Side-chain swaps in a minibinder against a bacterial IS200-like transposase

The target is a bacterial transposase IS200-like domain-containing protein.

Target sequence: MKNERDRKSIRLRNYDYSKPGFYFVTICTYGREESFGNIVDNKMVVNDIGSIIESCWLKITEHFPFTKLDTYQIMPNHMHGIIEIMPNAAGACIEGVQYIEPLQPEIKPQQNKYQKTIPKSICSIVRTYKGAVTRIVRKTEFGMIIWQRNYHDHIIRDKFELERIRKYIRMNPERWYEDRNNPKNFKSKQKC

Starting binder sequence: MIELTMESIREAFEQGDLEELYRLYDAVLEVMRENGGPTDRYLDDLFEKALIAIAIVKARQNQ

Backbone model:
């Protein structure tokens, strides 16, 4: 029973969402609505809302310059992505000072310098992304509810896991039929 | 890895047992790592089902 003790200290890695690293996120539509498009010939074909989803995703790094976007995939009723929170963005690493950036008002012209949830957390990034999508959709179409209330994130703990999750994300369109038609996967038949 | 089966993942999913799902997920990753790289289709399927099950259960329980 000693084996779990010397694992990659998984319990020690189950910590702060603002730590540097790669984060796998899954964000689902409200009510499992297939709002983003559909799969044609094992490929995702986005519609207008799906295009907004993708455009906002690609702009995350403009709002959060300490991030990098890795693999992502939009599906009809959800999306997966990997966001890297970089270590020591903007050179704060050498000081070893506070974890929060040093109040950079110029980088975010109208930003509130004292966001309550710490601007580097994956939760803040996803919340901002979901909000940006919602605002655009409401102005171009109507006041629809797009997102499930919550989302899932998972910190990726090493390069082997990262590559496996990258592969999973890329294969999502080809596996859409299996996911939807597997009776075990549809026990509750909702979120993703 | 003796208990690493689609049935084990399905049971943990049906019970909403997130802790067990993470344990199964981590066990699959460890088997894949010990095999030294490319895995067979069965291990890939286990990995993907556990990952999906975690996402679904976690999203429901965060409600």
């Amino acid at each position: 029973m000693k084996n779990e003790r010397d694992r990659k200290s998984i319990r020690l890695r189950n910590y702060d969402y603002s730590k540097p690293g790669f984060y796998f996120v899954t964000i689902c539509t409200y009510g499992r609505e297939e709002s983003f498009g559909n799969i044609v010939d094992n490929k995702m074909v986005v519609n207008d809302i799906g295009s907004i989803i993708e455009s906002c995703w690609l702009k995350i790094t403009e709002h959060f310059p300490f991030t990098k976007l890795d693999t992502y995939q939009i599906m009809p009723n959800h999306m997966h992505g990997i966001i890297e929170i970089m270590p020591n963005a903007a050179g704060a690493c050498i000081e070893g000072v506070q974890y929060i950036e040093p109040l950079q008002p110029e980088i975010k012209p109208q930003q509130n310098k004292y966001q309550k949830t710490i601007p580097k957390s994956i939760c803040s990034i996803v919340r901002t992304y979901k909000g940006a999508v919602t605002r655009i959709v409401r102005k171009t179409e109507f006041g629809m509810i797009i997102w499930q209330r919550n989302y899932h994130d998972h910190i990726i703990r090493d390069k082997f896991e990262l590559e496996r999750i990258r592969k999973y994300i890329r294969m999502n369109p080809e596996r859409w039929y299996e996911d939807r038609n597997n009776p075990k996967n549809f026990k509750s038949k909702q979120k993703c | 890895m003796i208990e690493l089966t689609m049935e084990s993942i399905r049971e943990a999913f049906e019970q909403g047992d997130l802790e067990e799902l993470y344990r199964l997920y981590d066990a699959v990753l460890e088997v894949m790592r010990e095999n030294g790289g490319p895995t067979d289709r069965y291990l890939d399927d286990l990995f993907e089902k556990a990952l999906i099950a975690i996402a679904i259960v976690k999203a429901r329980q965060n409600q």

All structures and binding effects described here are computed, and none has been measured.

Step 1. The swap K49R replaces a lysine in the binder's third helix that has no steady contact with the target. Predicted binding is essentially unchanged. The binder shifts, and R49 rests against the target's F186, as do the binder's F13 and A53. These additions bring no clear benefit, so the starting sequence remains the working design.

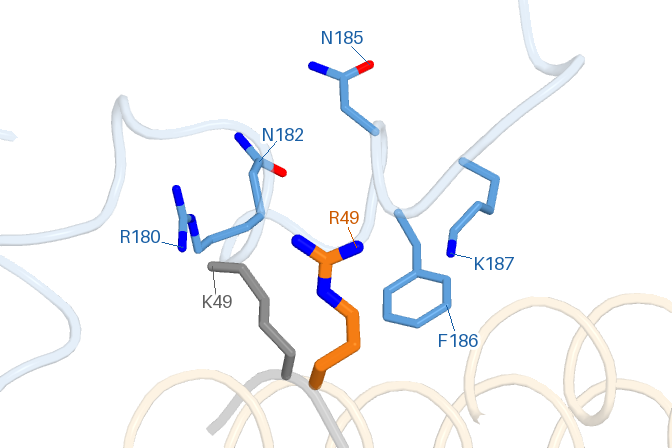
K49R near the target's R180, F186 and K187, with the old side chain in gray, the new one in orange and target residues in blue. Throughout, dashed lines are the polar contacts of just the one model drawn; the text goes by what most predictions agree on, which may be fewer bonds.

Step 2. Four swaps go into helix 3 together: F47M, L51F, I54T and A59L. The binder's F47 packs against the target's R164 and I165, and its L51 against F24, I165 and Y168, while I54 and A59 make no lasting contact. Predicted binding is much weaker, and the calculation finds no reliable placement for the binder. Reshaping two neighboring hydrophobic contacts may spoil their fit, though no single swap can be blamed. All four are dropped.

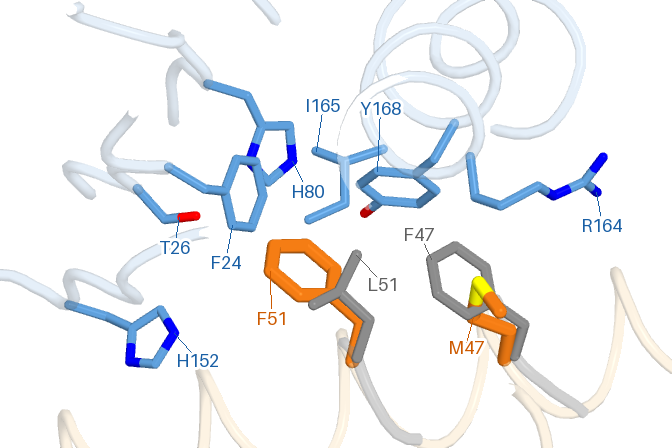
L51F and F47M, overlaid on the earlier pose, near the target's F24, R164, I165 and Y168.

Step 3. E14D shortens an acidic side chain in helix 1 that does not engage the target. The calculation shows no real preference. D14 only grazes the target's K187, and in a shifted pose the binder's F13 and A53 meet the target's F186 while its R41 loses a salt bridge to E178. These changes may offset each other, and E14 stays.

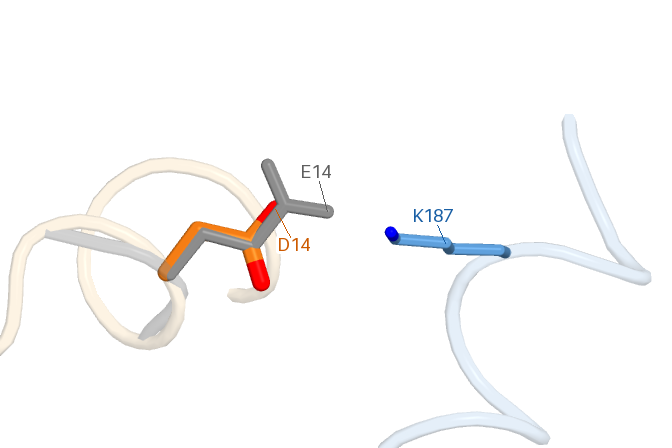
E14D beside the target's K187, with the old binder overlaid on the new pose.

Step 4. Y25V alters a tyrosine in helix 2 that lies against the target's H154 and E161 and hydrogen bonds to E161. The swap is predicted to diminish binding sharply, leaving no trustworthy pose. Valine has neither the ring's reach nor its hydroxyl, and it is less suited to a helix, so several losses could contribute. The working design keeps Y25.

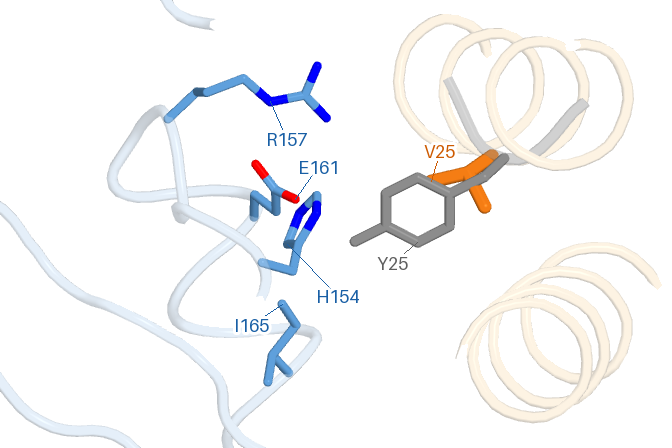
Y25V, overlaid on the earlier pose, near the target's H154, R157, E161 and I165.

Step 5. R10D reverses the charge at a helix 1 position with no stable target contact. Predicted binding stays about level. D10 forms a salt bridge with the target's R180, but the binder shifts and its K49 ends up near that same arginine. The repulsion may cancel the attraction, and the swap is not kept.

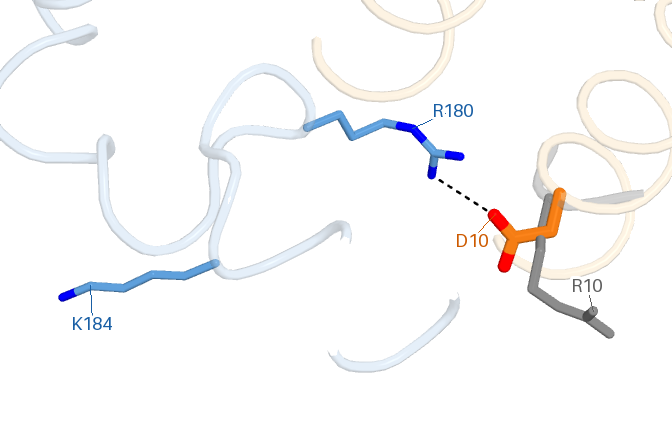
R10D near the target's R180 and K184.

Step 6. R10M puts an uncharged, flexible side chain in place of the same unengaged arginine. Again, predicted binding hardly moves. M10 finds no steady partner on the target. With positive, negative and nonpolar residues faring alike, position 10 seems to matter little, and R10 is retained.

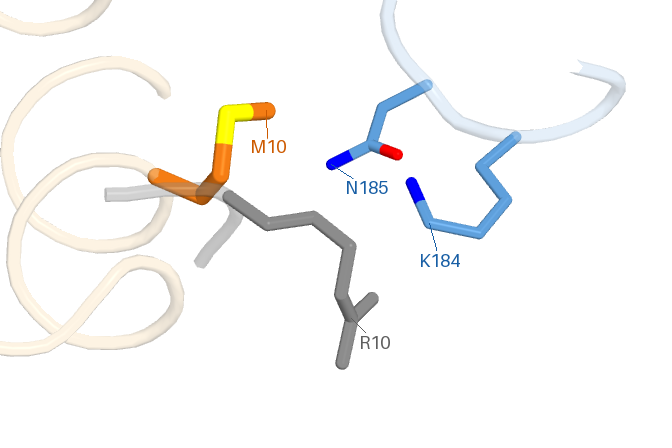
R10M near the target's K184 and N185.

Step 7. L24I exchanges a helix 2 leucine, which makes no regular contact with the target, for its isomer. The calculation rates the two about equally. I24 also stays out of the interface, which probably explains the indifference. The working design is still the starting sequence.

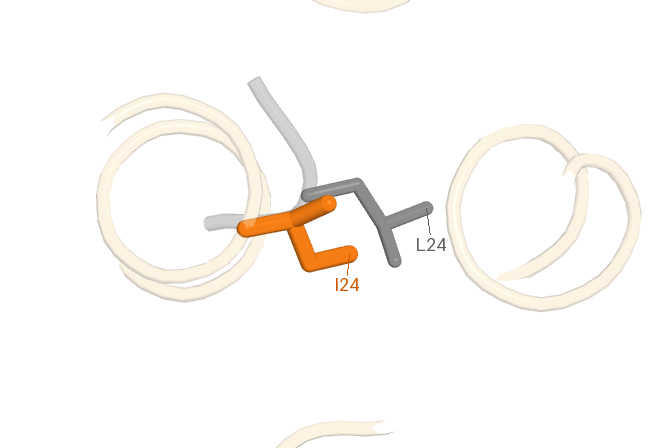
L24I, with no target residue close enough to be drawn.

Step 8. This step combines T39S, in a loop of the binder, with L51A, A59N and Q61A in helix 3. Of the original residues, only L51 touches the target consistently, at F24, I165 and Y168. The set is strongly disfavored by the calculation, which cannot place the binder with confidence. An alanine at 51 would leave that hydrophobic patch poorly covered, a plausible cause that cannot be separated from the other swaps. None is carried forward.

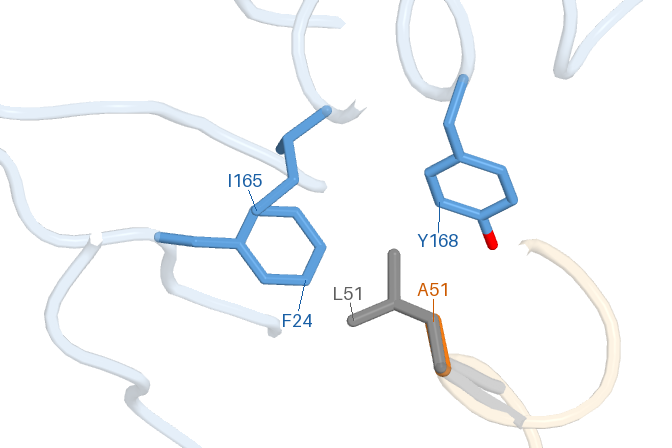
L51A, overlaid on the earlier pose, facing the target's F24, I165 and Y168.

Step 9. A55I enlarges a helix 3 alanine that sits against the target's H152. Predicted binding is stronger. I55 keeps that contact and also reaches F24 and T26 on the target's strands. As the pose adjusts, the binder's Y25 loses its packing on H154, and its F47 comes away from I165. The branched hydrophobic side chain probably fills space that alanine leaves empty, outweighing those losses. A55I enters the working design.

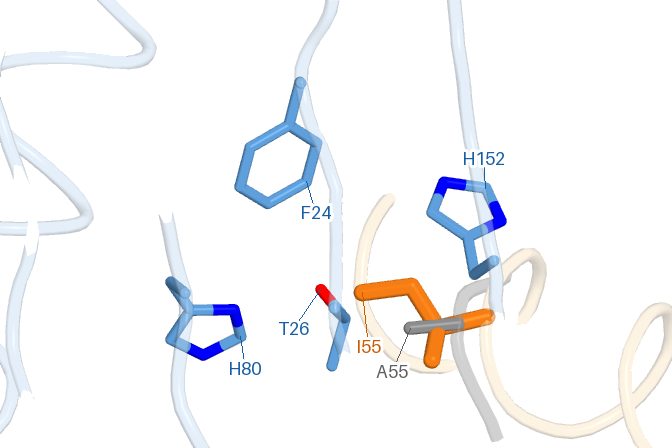
A55I among the target's F24, T26, H80 and H152.

Step 10. M32Y replaces a helix 2 methionine that packs against the target's F160 and R164. The swap is predicted to weaken binding greatly. Y32 keeps both contacts and adds a hydrogen bond to R164, and the binder's F47 regains the target's I165. However, the binder's L29 loses F160, and its D44 loses a salt bridge to K167. The rigid ring may disturb its neighbors where flexible methionine fits, although the contacts do not fully explain so large a drop. M32 stays.

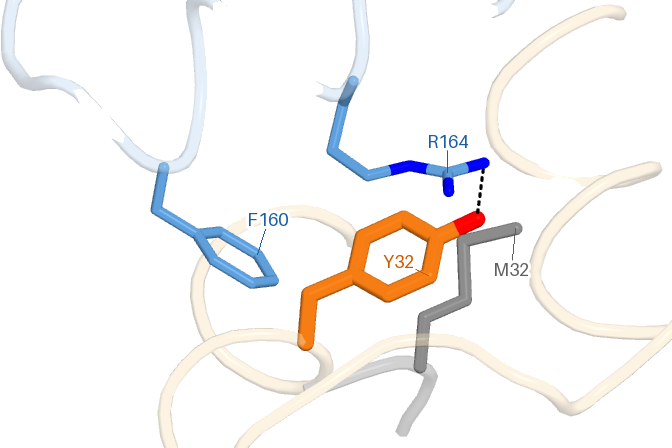
M32Y against the target's F160 and R164.

Step 11. L29W brings a large aromatic ring to helix 2, where leucine nestles against the target's F160 and E161. Predicted binding is severely reduced, and no dependable pose emerges. Tryptophan is probably too bulky for the space between the two proteins here. The working design holds on to L29.

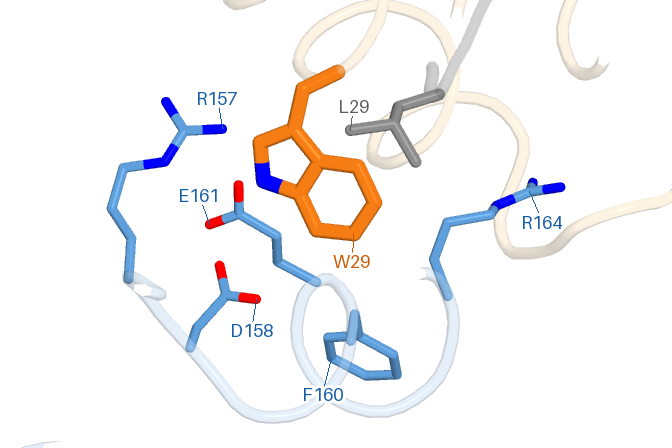
L29W near the target's R157, D158, F160, E161 and R164.

Step 12. I52D puts a negative charge on helix 3, at an isoleucine that only brushes the target's Y168 in the working design. This is predicted to boost binding. D52 packs against Y168, hydrogen bonds to it and forms a salt bridge with the target's R175. The pose also shifts so that the binder's R41 no longer sits close to the like-charged R175. A short acidic side chain appears to suit these polar partners better than a hydrocarbon does. I52D joins A55I in the working design.

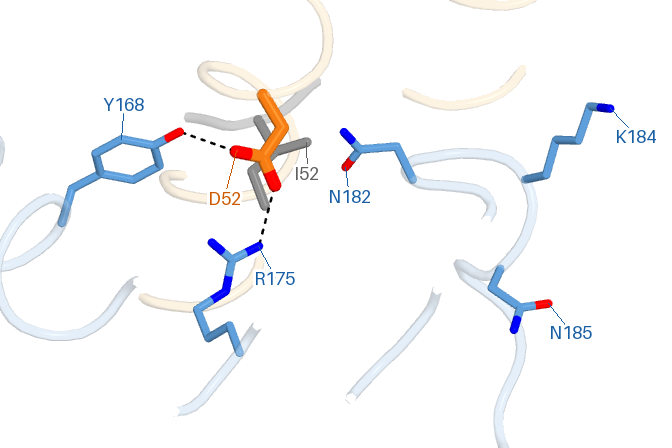
I52D near the target's Y168, R175 and N182.

Step 13. L29V, R33V, L51I and K58Y are made at once. In helix 2, L29 touches the target's F160, E161 and R164, while R33 forms a salt bridge with D158 and lies against F160. In helix 3, L51 packs against the target's F24 and Y168, and K58 against H152, with a hydrogen bond to the backbone of D153. The calculation heavily disfavors the combination and yields no convincing pose. Every swap alters an existing contact, and three introduce beta-branched residues that are less comfortable in helices, so the cause could lie in several places. The set is discarded.

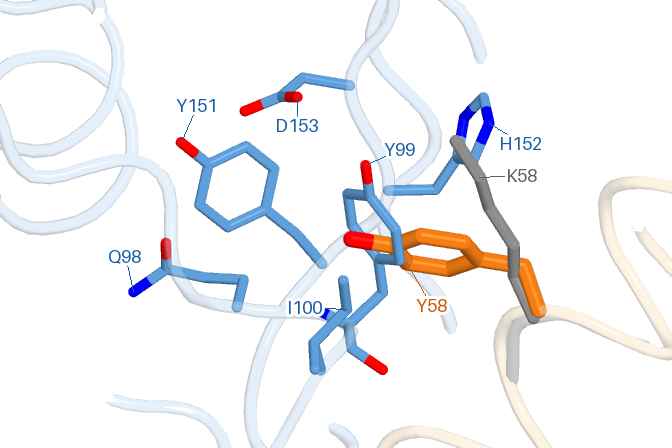
K58Y, overlaid on the earlier pose, near the target's Y151, H152 and D153.

Step 14. K49H returns to the binder's K49, which in the current pose touches the target's F186 and sits near the positive R175. Predicted binding is about the same. H49 makes no steady contact, so relief from repulsion may be balanced by lost packing. The working design is left as it is.

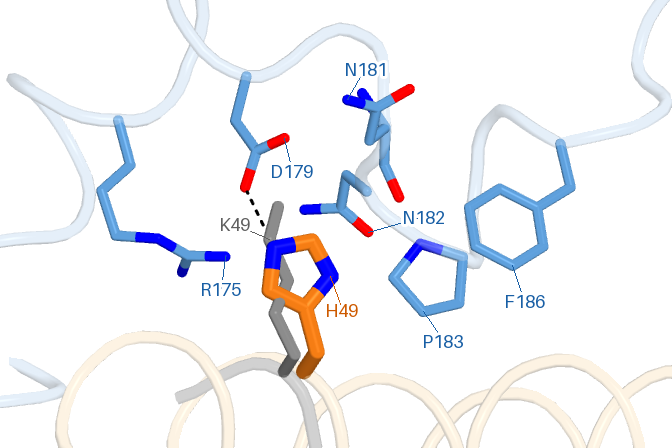
K49H near the target's R175, D179 and F186.

Step 15. E48Y, K49H, K58D and N62K are combined along helix 3. E48 packs against the target's Y168 and R175 and forms a salt bridge with R175, and K49 lies by R175 and F186. K58 meets the target's H152 and the backbone of D153, while N62 skims R149 and N150. Predicted binding is improved, and all four swaps are kept. Y48 retains the packing on Y168 and R175 and hydrogen bonds to the target's D179. H49 packs against and hydrogen bonds to the target's E178, and D58 does the same with H152. K62 forms a salt bridge with the target's D153, along with hydrogen bonds involving N150 and the backbone of Y151. In the shifted pose, the binder's D45 pairs with R175 and its F13 and D52 reach R180, while its I9 and R10 leave F186. Better polar matching along the helix is a likely reason for the gain, but no one swap can take the credit. K49H alone makes no clear difference in step 14, so any benefit from it would depend on the others.

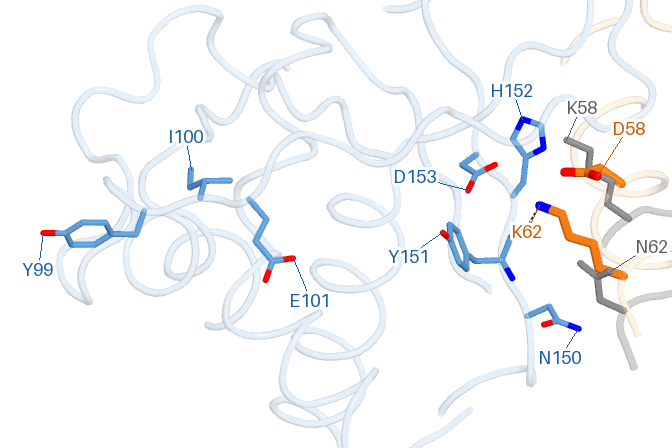
N62K and K58D near the target's N150, Y151, H152 and D153.

The best design overall carries E48Y, K49H, I52D, A55I, K58D and N62K, all in helix 3. Its predicted binding is much stronger than that of the starting binder, and its interface is modelled with confidence.

Final binder sequence: MIELTMESIREAFEQGDLEELYRLYDAVLEVMRENGGPTDRYLDDLFYHALDAIIIVDARQKQ

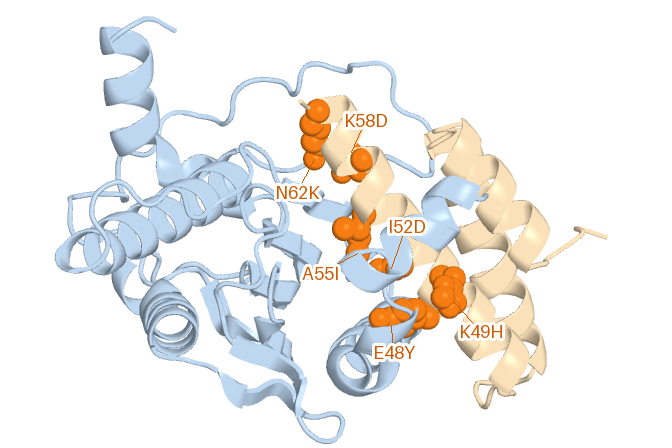
The whole final complex, with the target in pale blue, the binder in pale orange and side chains that differ from the start as orange spheres.

Against this target, the predictions favor a binder whose second and third helices carry the interface. On helix 2, they favor tyrosine at 25 for the target's E161, and moderately sized hydrophobic residues, L29 and M32, against F160 and R164. The binder's D26 and R33 flank these, pairing with the target's R157 and D158.

On helix 3, the calculation favors a hydrophobic face, with isoleucine at 55 reaching the target's F24, T26, H152 and Y168. The binder's F47 and L51 complete that face, though neither is tested alone. Around it, the predictions favor polar partners: aspartate at 52 for the target's Y168 and the backbone of R180, and D44 and D45 for K167 and R175. The binder's Y48, H49, D58 and K62 are supported only as a group, serving the target's E178 and D179 and the stretch from N150 to D153.

The predictions argue against shrinking the binder's Y25 to valine, placing bulky rings at 29 or 32, or reshaping several hydrophobic contacts at once. The swaps tried at binder positions 10, 14 and 24 offer little, and a new hydrogen bond or salt bridge does not by itself ensure stronger predicted binding.